Researcher: The target is a Roadblock/LC7 domain-containing protein from an Armatimonadota bacterium.

Target sequence: MEVSVLEAISRMLHIAVEEQGSTLYVQVGDGTEVILRGEESERRILKGPQRVFDQLRSRLLHMARLPAHDPSITREGEILYLVDGQMHTFLFRETRSLLDSRSRLLTLRCLTVE

Starting antibody Fv, with heavy (HC) and light (LC) chains each numbered sequentially: VH: EVKLLESGPGLVQPSQTLSLTCTVSGFSLTSNSVSWVRQPPGKGLEWIAAILSDGREKYNSALKSRLSINRDTSKSQVFLKMNSLQTEDTAIYFCTRLLGVITLDYWGPGTMVTVSS VL: DIQMTQSPPSLSASLGDKVTITCQASQDIDRLLAWYQQKPGKAPRQLIRYANDLVLGTPSRFSGSGSGRDFSFSISNVASEDIASYYCLQTLTPFTFGAGTKLEIK

Backbone model:
């Protein structure tokens, strides 16, 4: 169990609840970045080594109840997570790039049910 | 704040080479891809090229023989060159961010390029 | 290359109308389709991505639907600020815009 990965996910999901309407995305470039995108701005909330991407991806897929291997271009799942005593639902999306077979874009958005 | 800003020559003559610069801020070129899109006056949008976060280049196949794209990551700049300009290349040229090599989310205001004798 | 057939090329609507624009892809593009609004003299603004996912800040009267080859974009309760050209974009491989739809308000 990767404690730092679980702590990163907890931090990401707490921030997504606090900044509802915003989208978190996880990308690979010169390392792994987690970006919070608001209406007209974005900020990096986490940065780590490139190997962290696979760890985050694997855990998020599991939480969204998606299989580890799937040829689909776009796939979505819901993540249920307890934040400050309240259960929240997040839409997880993974999208593959056909222009770059190594690229994956992962996004999370807090769903406002009421 | 994510911003992209195009700069270019404005007026060029046929057969010359177009050189455009996109200066970006609010994101790193080593983590994000940038693309170029053009729009002739009164016409629609045409994707032309992209440079990926790892430096690989992608081109519109119809224009590829005349295009090159490169970047200077330390200056946060992306460069587009187009050779053998013709009047049909007159357009507004936009640079945009290509998020995850999947979608164009942030756009610059564009720069007008007129190819005329 | 993937061709995108967008229709209609132009539309005239009254305030409060519902309008619908379509895009057809020449092959299955999954949900890799976005919709853009371009007001006269301005850069395009992304309204919808992944066929039906509204970008934050997009008014809820805008909507999108479809997957595979057939996609729709609708504006309910058309307002004067909706005067613009609208474009779809496929990003499966390589990227292709629809020809655009010019919306005018009468």
């Amino acid at each position: 169990m990767e404690v730092s990965v679980l702590e990163a996910i907890s931090r990401m999901l707490h921030i997504a609840v606090e900044e509802q309407g915003s989208t978190l995305y996880v990308q690979v470039g010169d390392g792994t970045e987690v970006i919070l995108r608001g209406e007209e701005s974005e900020r990096r909330i986490l940065k780590g080594p490139q190997r962290v991407f696979d760890q985050l991806r694997s855990r998020l897929l599991h939480m969204a109840r998606l299989p580890a291997h799937d040829p689909s271009i776009t796939r979505e799942g819901e993540i249920l997570y307890l934040v400050d005593g309240q259960m929240h639902t997040f839409l997880f999306r993974e999208t593959r790039s056909l222009l770059d077979s190594r690229s994956r874009l992962l996004t999370l958005r807090c769903l406002t049910v009421e | 704040e994510v911003k992209l800003l195009e700069s270019g020559p404005g007026l060029v003559q046929p057969s010359q080479t177009l050189s455009l610069t996109c200066t970006v801020s609010g994101f790193s070129l080593t983590s994000n891809s940038v693309s170029w899109v053009r729009q002739p006056p009164g016409k629609g949008l045409e994707w032309i090229a992209a440079i990926l976060s790892d430096g690989r280049e992608k081109y519109n196949s119809a224009l590829k023989s005349r295009l090159s794209i490169n970047r200077d990551t330390s200056k946060s700049q992306v460069f587009l060159k187009m050779n053998s300009l013709q009047t049909e290349d007159t357009a507004i040229y936009f640079c945009t961010r290509l998020l995850g090599v999947i979608t164009l989310d942030y756009w610059g205001p564009g720069t007008m390029v007129t190819v005329s004798s | 290359d993937i061709q995108m057939t967008q229709s209609p090329p132009s539309l005239s609507a009254s305030l409060g109308d519902k309008v619908t624009i379509t895009c057809q892809a020449s092959q299955d593009i999954d949900r890799l389709l976005a919709w853009y609004q371009q007001k006269p003299g301005k850069a395009p603004r992304q309204l919808i991505r992944y066929a039906n996912d509204l970008v934050l800040g997009t008014p809820s009267r805008f909507s999108g639907s479809g997957s595979g080859r057939d996609f729709s974009f609708s504006i309910s309760n058309v307002a004067s600020e909706d005067i613009a050209s609208y474009y779809c974009l496929q990003t499966l491989t390589p990227f292709t815009f629809g020809a655009g739809t010019k919306l005018e308000i009468k």

Modeller: All structures and binding changes here are computed predictions, not measurements.

Researcher: What's the binding verdict on HC N32S with HC G100N?

Modeller: Unfavorable: weaker predicted binding, so the starting design remains the parent sequence. In CDR-H1, position 32 trades a glancing contact with target Q27 for one with G29. In CDR-H3, the glycine only brushes target S97 and S103, while asparagine hydrogen-bonds to the backbone of target V28. These contacts don't explain the decline.

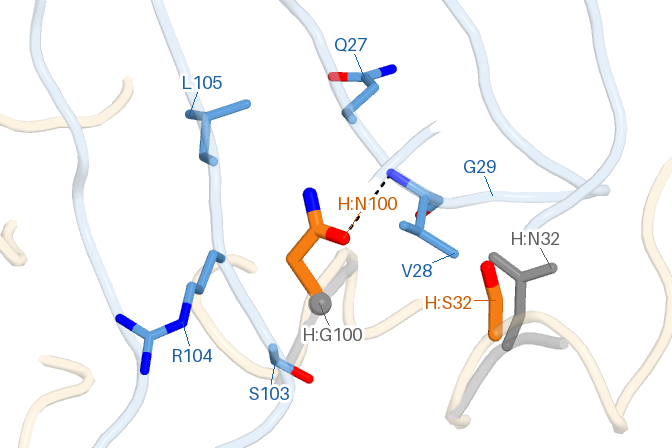
HC N32S and G100N near target Q27, V28 and G29, with the old binder overlaid on the new pose, old side chains gray, new ones orange and target residues blue. These views use one predicted model apiece and draw its polar contacts as dashes; the text follows the consensus of the predictions, so the two can differ.

Researcher: Could HC Y106W weaken the interaction with the target?

Modeller: Unlikely; it is predicted to strengthen it, and this variant becomes the parent sequence. The CDR-H3 tyrosine lies against target R37 and hydrogen-bonds to it. Tryptophan spans target R37 and E40 and hydrogen-bonds to E42, so its broader ring probably suits this charged patch. HC S33 and S53 also gain hydrogen bonds to target D30.

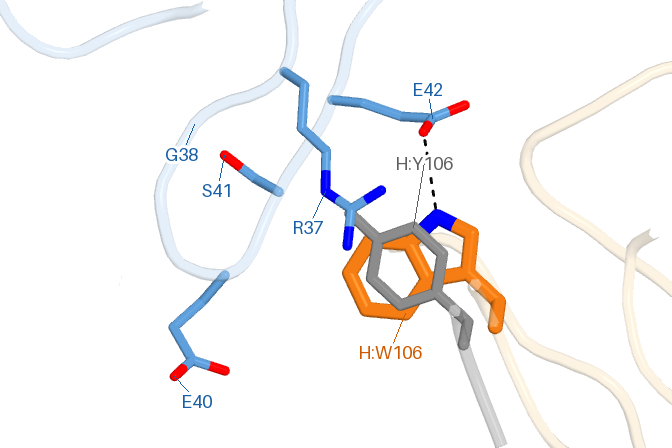
HC Y106W beside target R37, E40 and E42.

Researcher: So if I introduce HC L99G, does binding go down?

Modeller: Yes, predicted binding drops sharply, and we keep the leucine. From CDR-H3 it rests against target Y25, Q27 and L105, whereas glycine makes no lasting contact. The pose shifts, and HC S33 and S53 lose their bonds to target D30, suggesting that the leucine is a hydrophobic anchor.

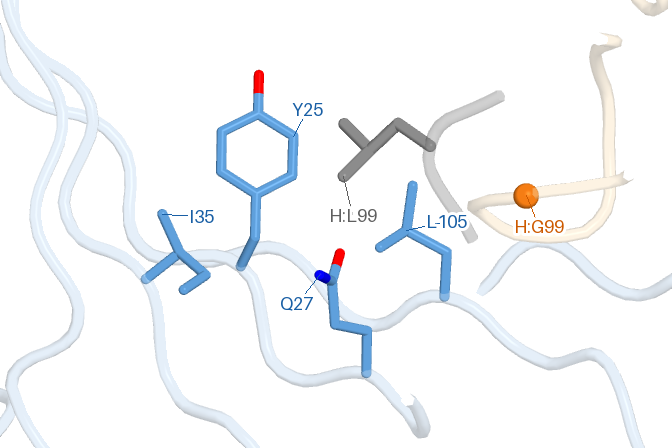
HC L99G beside target Y25, Q27 and L105.

Researcher: What's the verdict on LC D53N?

Modeller: Indifferent: no real change is predicted, so the parent sequence stands. The CDR-L2 aspartate forms salt bridges with target R93 and R109, which neutral asparagine only grazes. Those bridges apparently add little, perhaps because water competes for the charges.

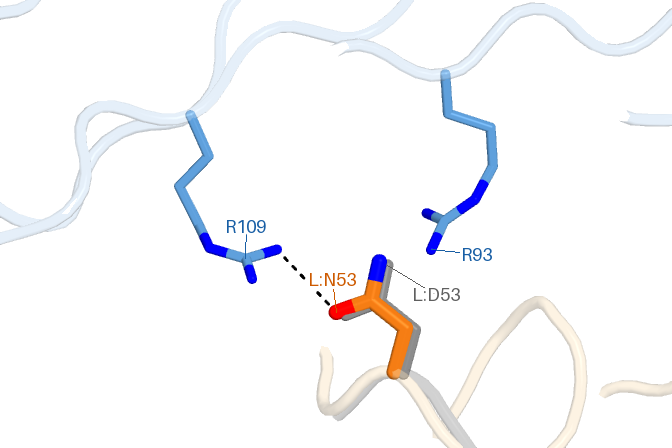
LC D53N beside target R93 and R109.

Researcher: Could HC S33G weaken the interaction?

Modeller: Yes, the prediction is weaker binding, so it isn't kept. The CDR-H1 serine hydrogen-bonds to target D30, and glycine has no side chain to replace that bond. HC W106 also loses its bond to target E42. A donor facing the target aspartate seems useful.

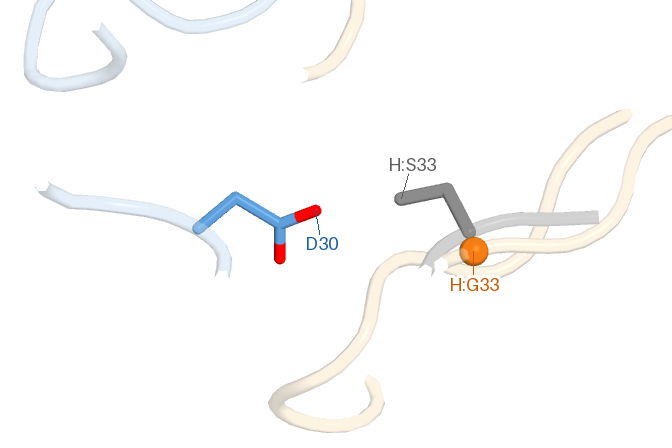
HC S33G beside target D30.

Researcher: If I introduce HC L99S, does binding go down?

Modeller: Yes, it falls steeply in the prediction, and leucine stays. Serine keeps none of its packing against target Y25, Q27 and L105, and the bonds from HC S33 and S53 to target D30 vanish again. A small polar group seems no better than glycine at covering this largely nonpolar patch.

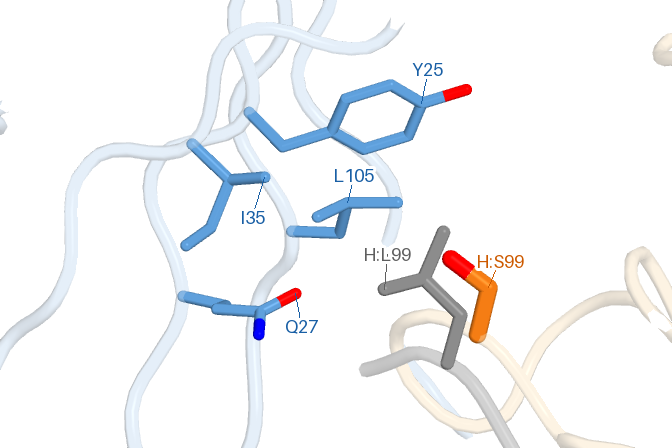
HC L99S beside target Y25, Q27 and L105.

Researcher: What's the verdict on HC S31G with HC G100H?

Modeller: Unfavorable: binding is expected to weaken, so neither is carried forward. The CDR-H1 serine packs against and hydrogen-bonds to target E33, while its replacement only skims G29. At position 100, histidine turns faint contacts into packing on target Q27 and L105 and a hydrogen bond to Q27. That may not repay the lost E33 contact and the loss of HC S33 and S53 bonds to target D30, though neither substitution can be blamed alone.

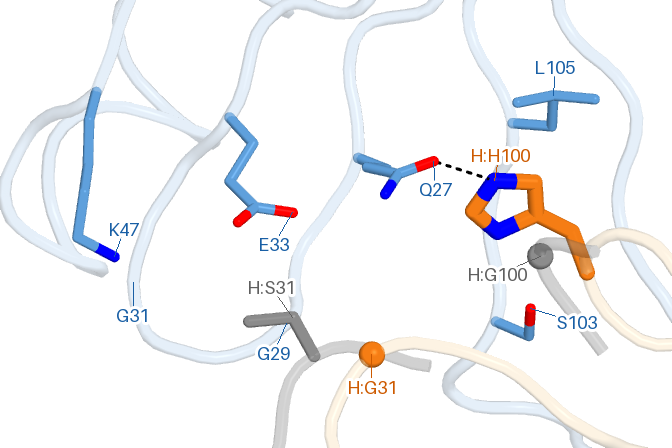
HC S31G and G100H near target Q27, G29, E33 and L105.

Researcher: Could HC S33R weaken the interaction?

Modeller: Unlikely; the model favors it, making this the new parent sequence. Where serine offers a hydrogen bond to target D30, arginine packs against it, forms a salt bridge, and hydrogen-bonds to its backbone and to target Q27. Length and positive charge plausibly suit this acidic loop, consistent with glycine faring worse than serine.

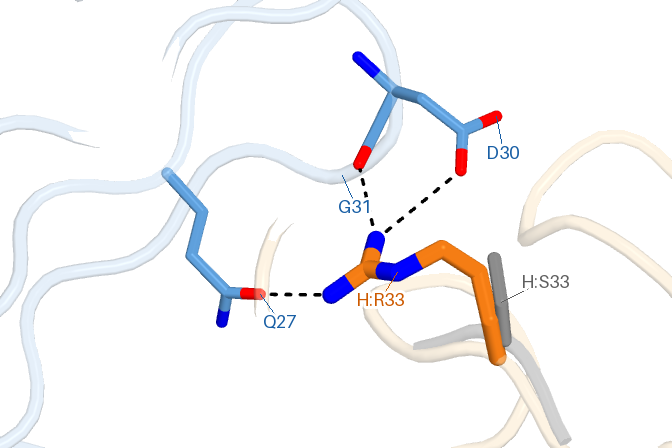
HC S33R beside target Q27 and D30.

Researcher: So if I introduce HC N32H and HC R97K, does binding go down?

Modeller: Yes, by a large predicted margin, so both are set aside. Like the asparagine, histidine hydrogen-bonds to target E33, but it gives up a bond to Q27 and packs on E33 and I35. In CDR-H3, the arginine forms a salt bridge with target E42, while lysine finds no stable partner. Arginine's reach may matter, but this variant doesn't isolate it.

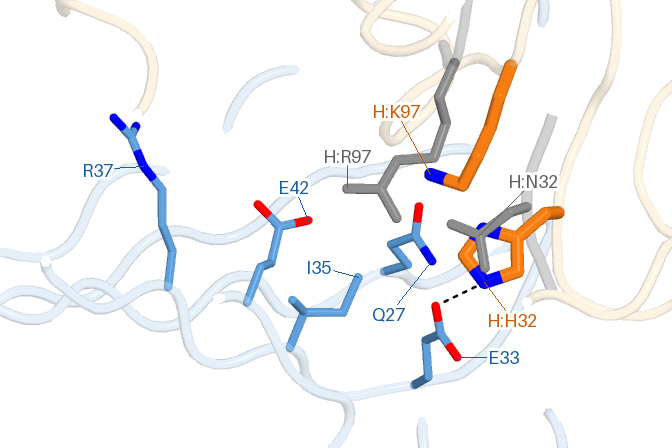
HC N32H and R97K near target Q27, E33, I35 and E42.

Researcher: What's the verdict on LC L56Y?

Modeller: Indifferent: computed binding is about the same, and the parent sequence is retained. The CDR-L2 leucine lies against target G38 and E39, and tyrosine extends that contact to G21. Covering more of these loops seems to bring little benefit.

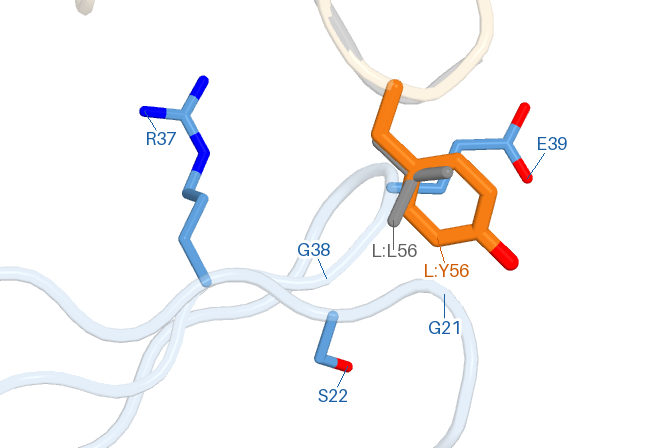
LC L56Y beside target G21, G38 and E39.

Researcher: Could HC L99P with HC I102T weaken the interaction?

Modeller: Yes, it likely weakens it greatly, so we keep neither. Proline loses the leucine's contacts with target Y25 and L105. The CDR-H3 isoleucine sits against target T95, S97 and L105, whereas the smaller, more polar threonine just reaches L105. Given the earlier variants, losing the leucine could suffice, so threonine's share is uncertain.

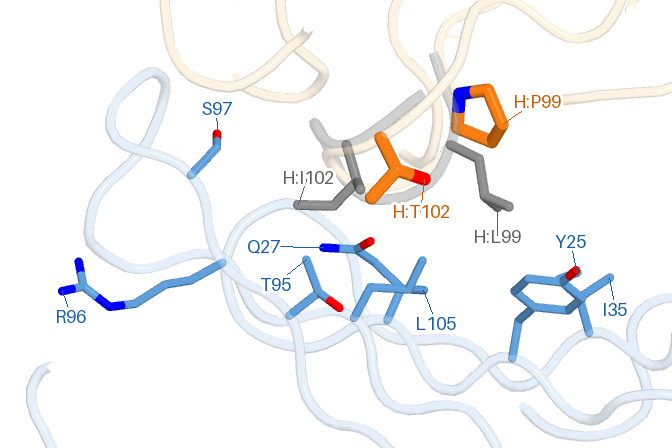
HC L99P and I102T near target Y25, T95, S97 and L105.

Researcher: If I introduce LC D30W and LC L32K, does binding go down?

Modeller: Yes, predicted binding is much weaker, and the parent sequence stays. In CDR-L1, the aspartate packs on target I73 and hydrogen-bonds to T74, but tryptophan makes no consistent contact. Lysine preserves the leucine's packing on target I73 and T95 and adds a hydrogen bond to the R96 backbone. The lost aspartate contacts or a charge beside nonpolar I73 could be responsible.

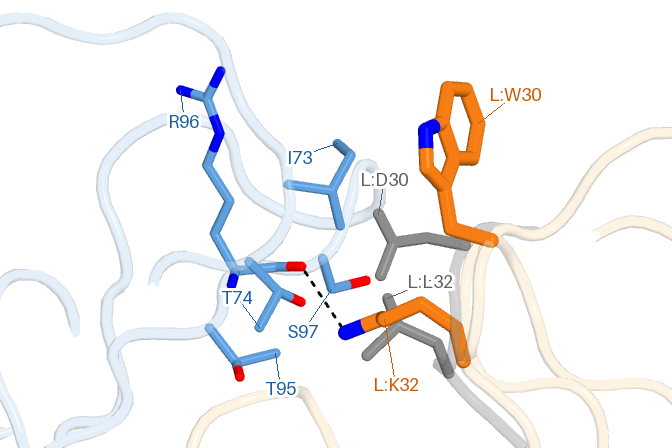
LC D30W and L32K near target I73, T74, T95 and R96.

Researcher: What's the verdict on HC D105E?

Modeller: Unfavorable: weaker modelled binding, so aspartate stays. Both acids form a salt bridge from CDR-H3 to target R37, but glutamate no longer packs against it, and HC N32 loses its bond to target Q27. The shorter side chain probably fits better, even though glutamate avoids the nearby negative charge of target E42.

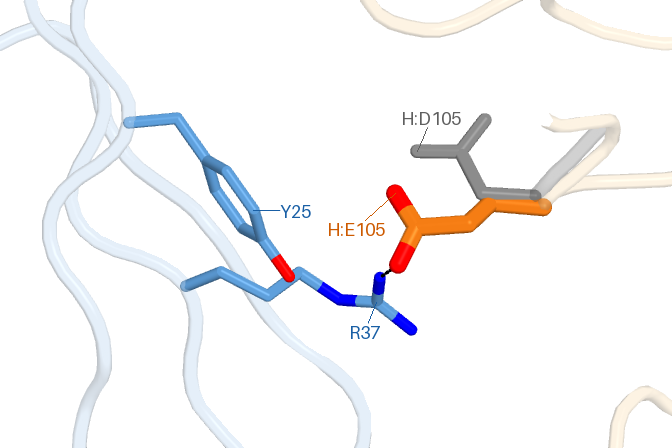
HC D105E beside target Y25 and R37.

Researcher: Could LC D53K weaken the interaction?

Modeller: Unlikely; it should stay similar in the prediction, leaving the parent sequence unchanged. The salt bridge to target R93 gives way to lysine packing against that arginine despite their like charges. Together with the asparagine variant, this suggests charge matters little here.

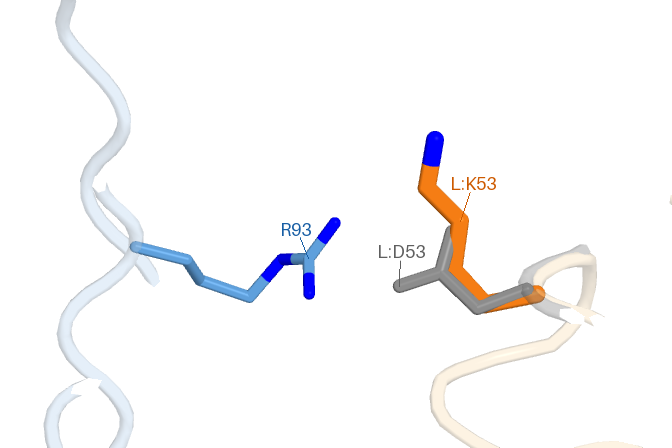
LC D53K beside target R93.

Researcher: So if I introduce LC Y50M and LC D53E, does binding go down?

Modeller: No, predicted binding goes up, and both enter the parent sequence. In CDR-L2, methionine packs on target R93 and T95 as tyrosine does, and glutamate keeps the salt bridge to R93. Backbone hydrogen bonds appear from HC G100 to target S103 and from LC L92 to target L99, but they also appear with LC D53K, which brings no predicted gain. Flexible methionine may fit more comfortably, yet the contacts don't establish a cause or credit either substitution.

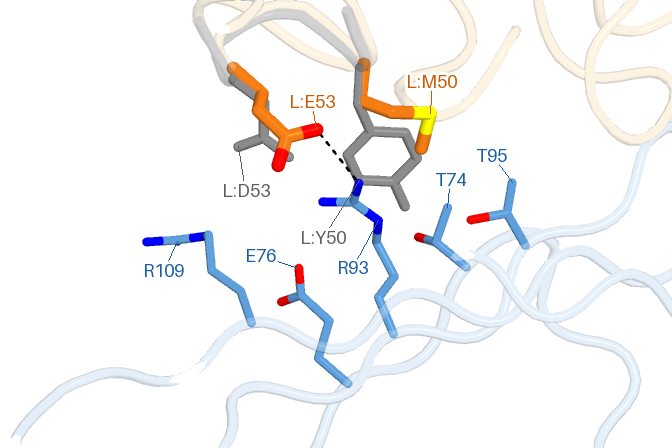
LC Y50M and D53E near target R93 and T95.

Researcher: What's the verdict on HC I102W with LC M50N?

Modeller: Unfavorable: far weaker predicted binding, so neither is adopted. The isoleucine contacts target T95, R96, S97 and L105, while tryptophan retains only R96 and S97. Asparagine scarcely reaches target R93 and T95, where methionine packs, and HC L99 loses contact with target L105. Together the substitutions seem to loosen the packing across these strands.

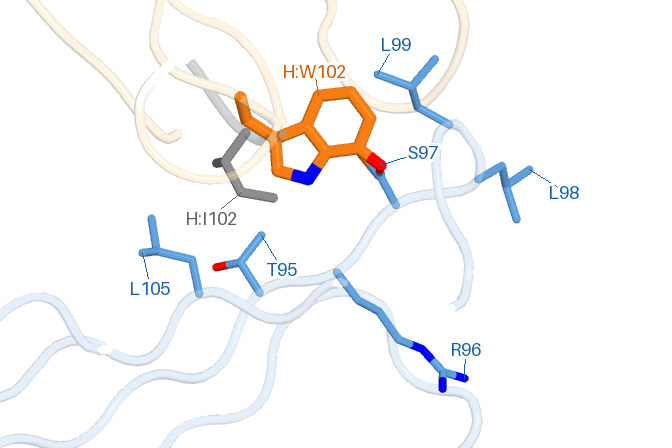
HC I102W near target T95, R96, S97 and L105.

Researcher: Could HC L52I with HC D54Y weaken the interaction?

Modeller: Yes, it is predicted to, and the parent sequence stands. In CDR-H2, isoleucine keeps the leucine's contact with target D100 but loses D30. Tyrosine trades the aspartate's salt bridge with target R102 for hydrogen bonds to D30 and Q50. HC R33 also loses its packing on target D30 and its hydrogen bonds to Q27 and the D30 backbone, which may outweigh the new contacts.

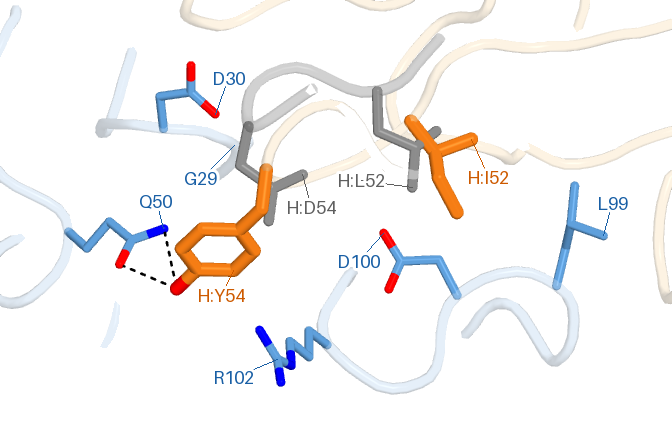
HC L52I and D54Y near target D30, Q50, D100 and R102.

Researcher: Which design is best overall?

Modeller: The one carrying HC S33R and Y106W with LC Y50M and D53E. It is predicted to bind far better than the start, with a confidently modelled interface.

Final sequence: VH: EVKLLESGPGLVQPSQTLSLTCTVSGFSLTSNRVSWVRQPPGKGLEWIAAILSDGREKYNSALKSRLSINRDTSKSQVFLKMNSLQTEDTAIYFCTRLLGVITLDWWGPGTMVTVSS VL: DIQMTQSPPSLSASLGDKVTITCQASQDIDRLLAWYQQKPGKAPRQLIRMANELVLGTPSRFSGSGSGRDFSFSISNVASEDIASYYCLQTLTPFTFGAGTKLEIK

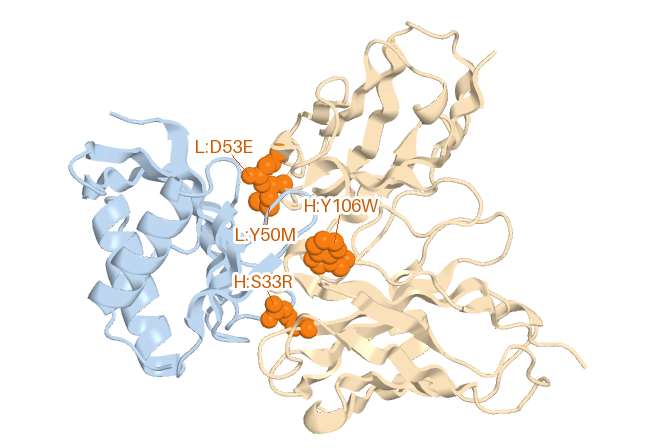
The final complex, with the target pale blue, the binder pale orange and side chains that differ from the start as orange spheres.

Researcher: What does this target want from a binder?

Modeller: The predictions favor leucine at HC 99 against target Y25 and L105, arginine at HC 33 against target D30 and Q27, and tryptophan at HC 106 across target R37, E40 and E42. They prefer the shorter acid, aspartate, at HC 105 for target R37. LC M50 and E53 are favored as a pair near target R93, although LC 53 tolerates neutral or positive side chains and LC 56 accepts tyrosine.

Paired substitutions give less certain support for keeping HC G100, HC R97 facing target E42, HC I102 against target T95 and L105, and LC D30 and L32 beside target I73. The predictions argue against small side chains at HC 99, glycine at HC 33, and assuming that extra bulk or a new hydrogen bond helps when existing contacts are lost.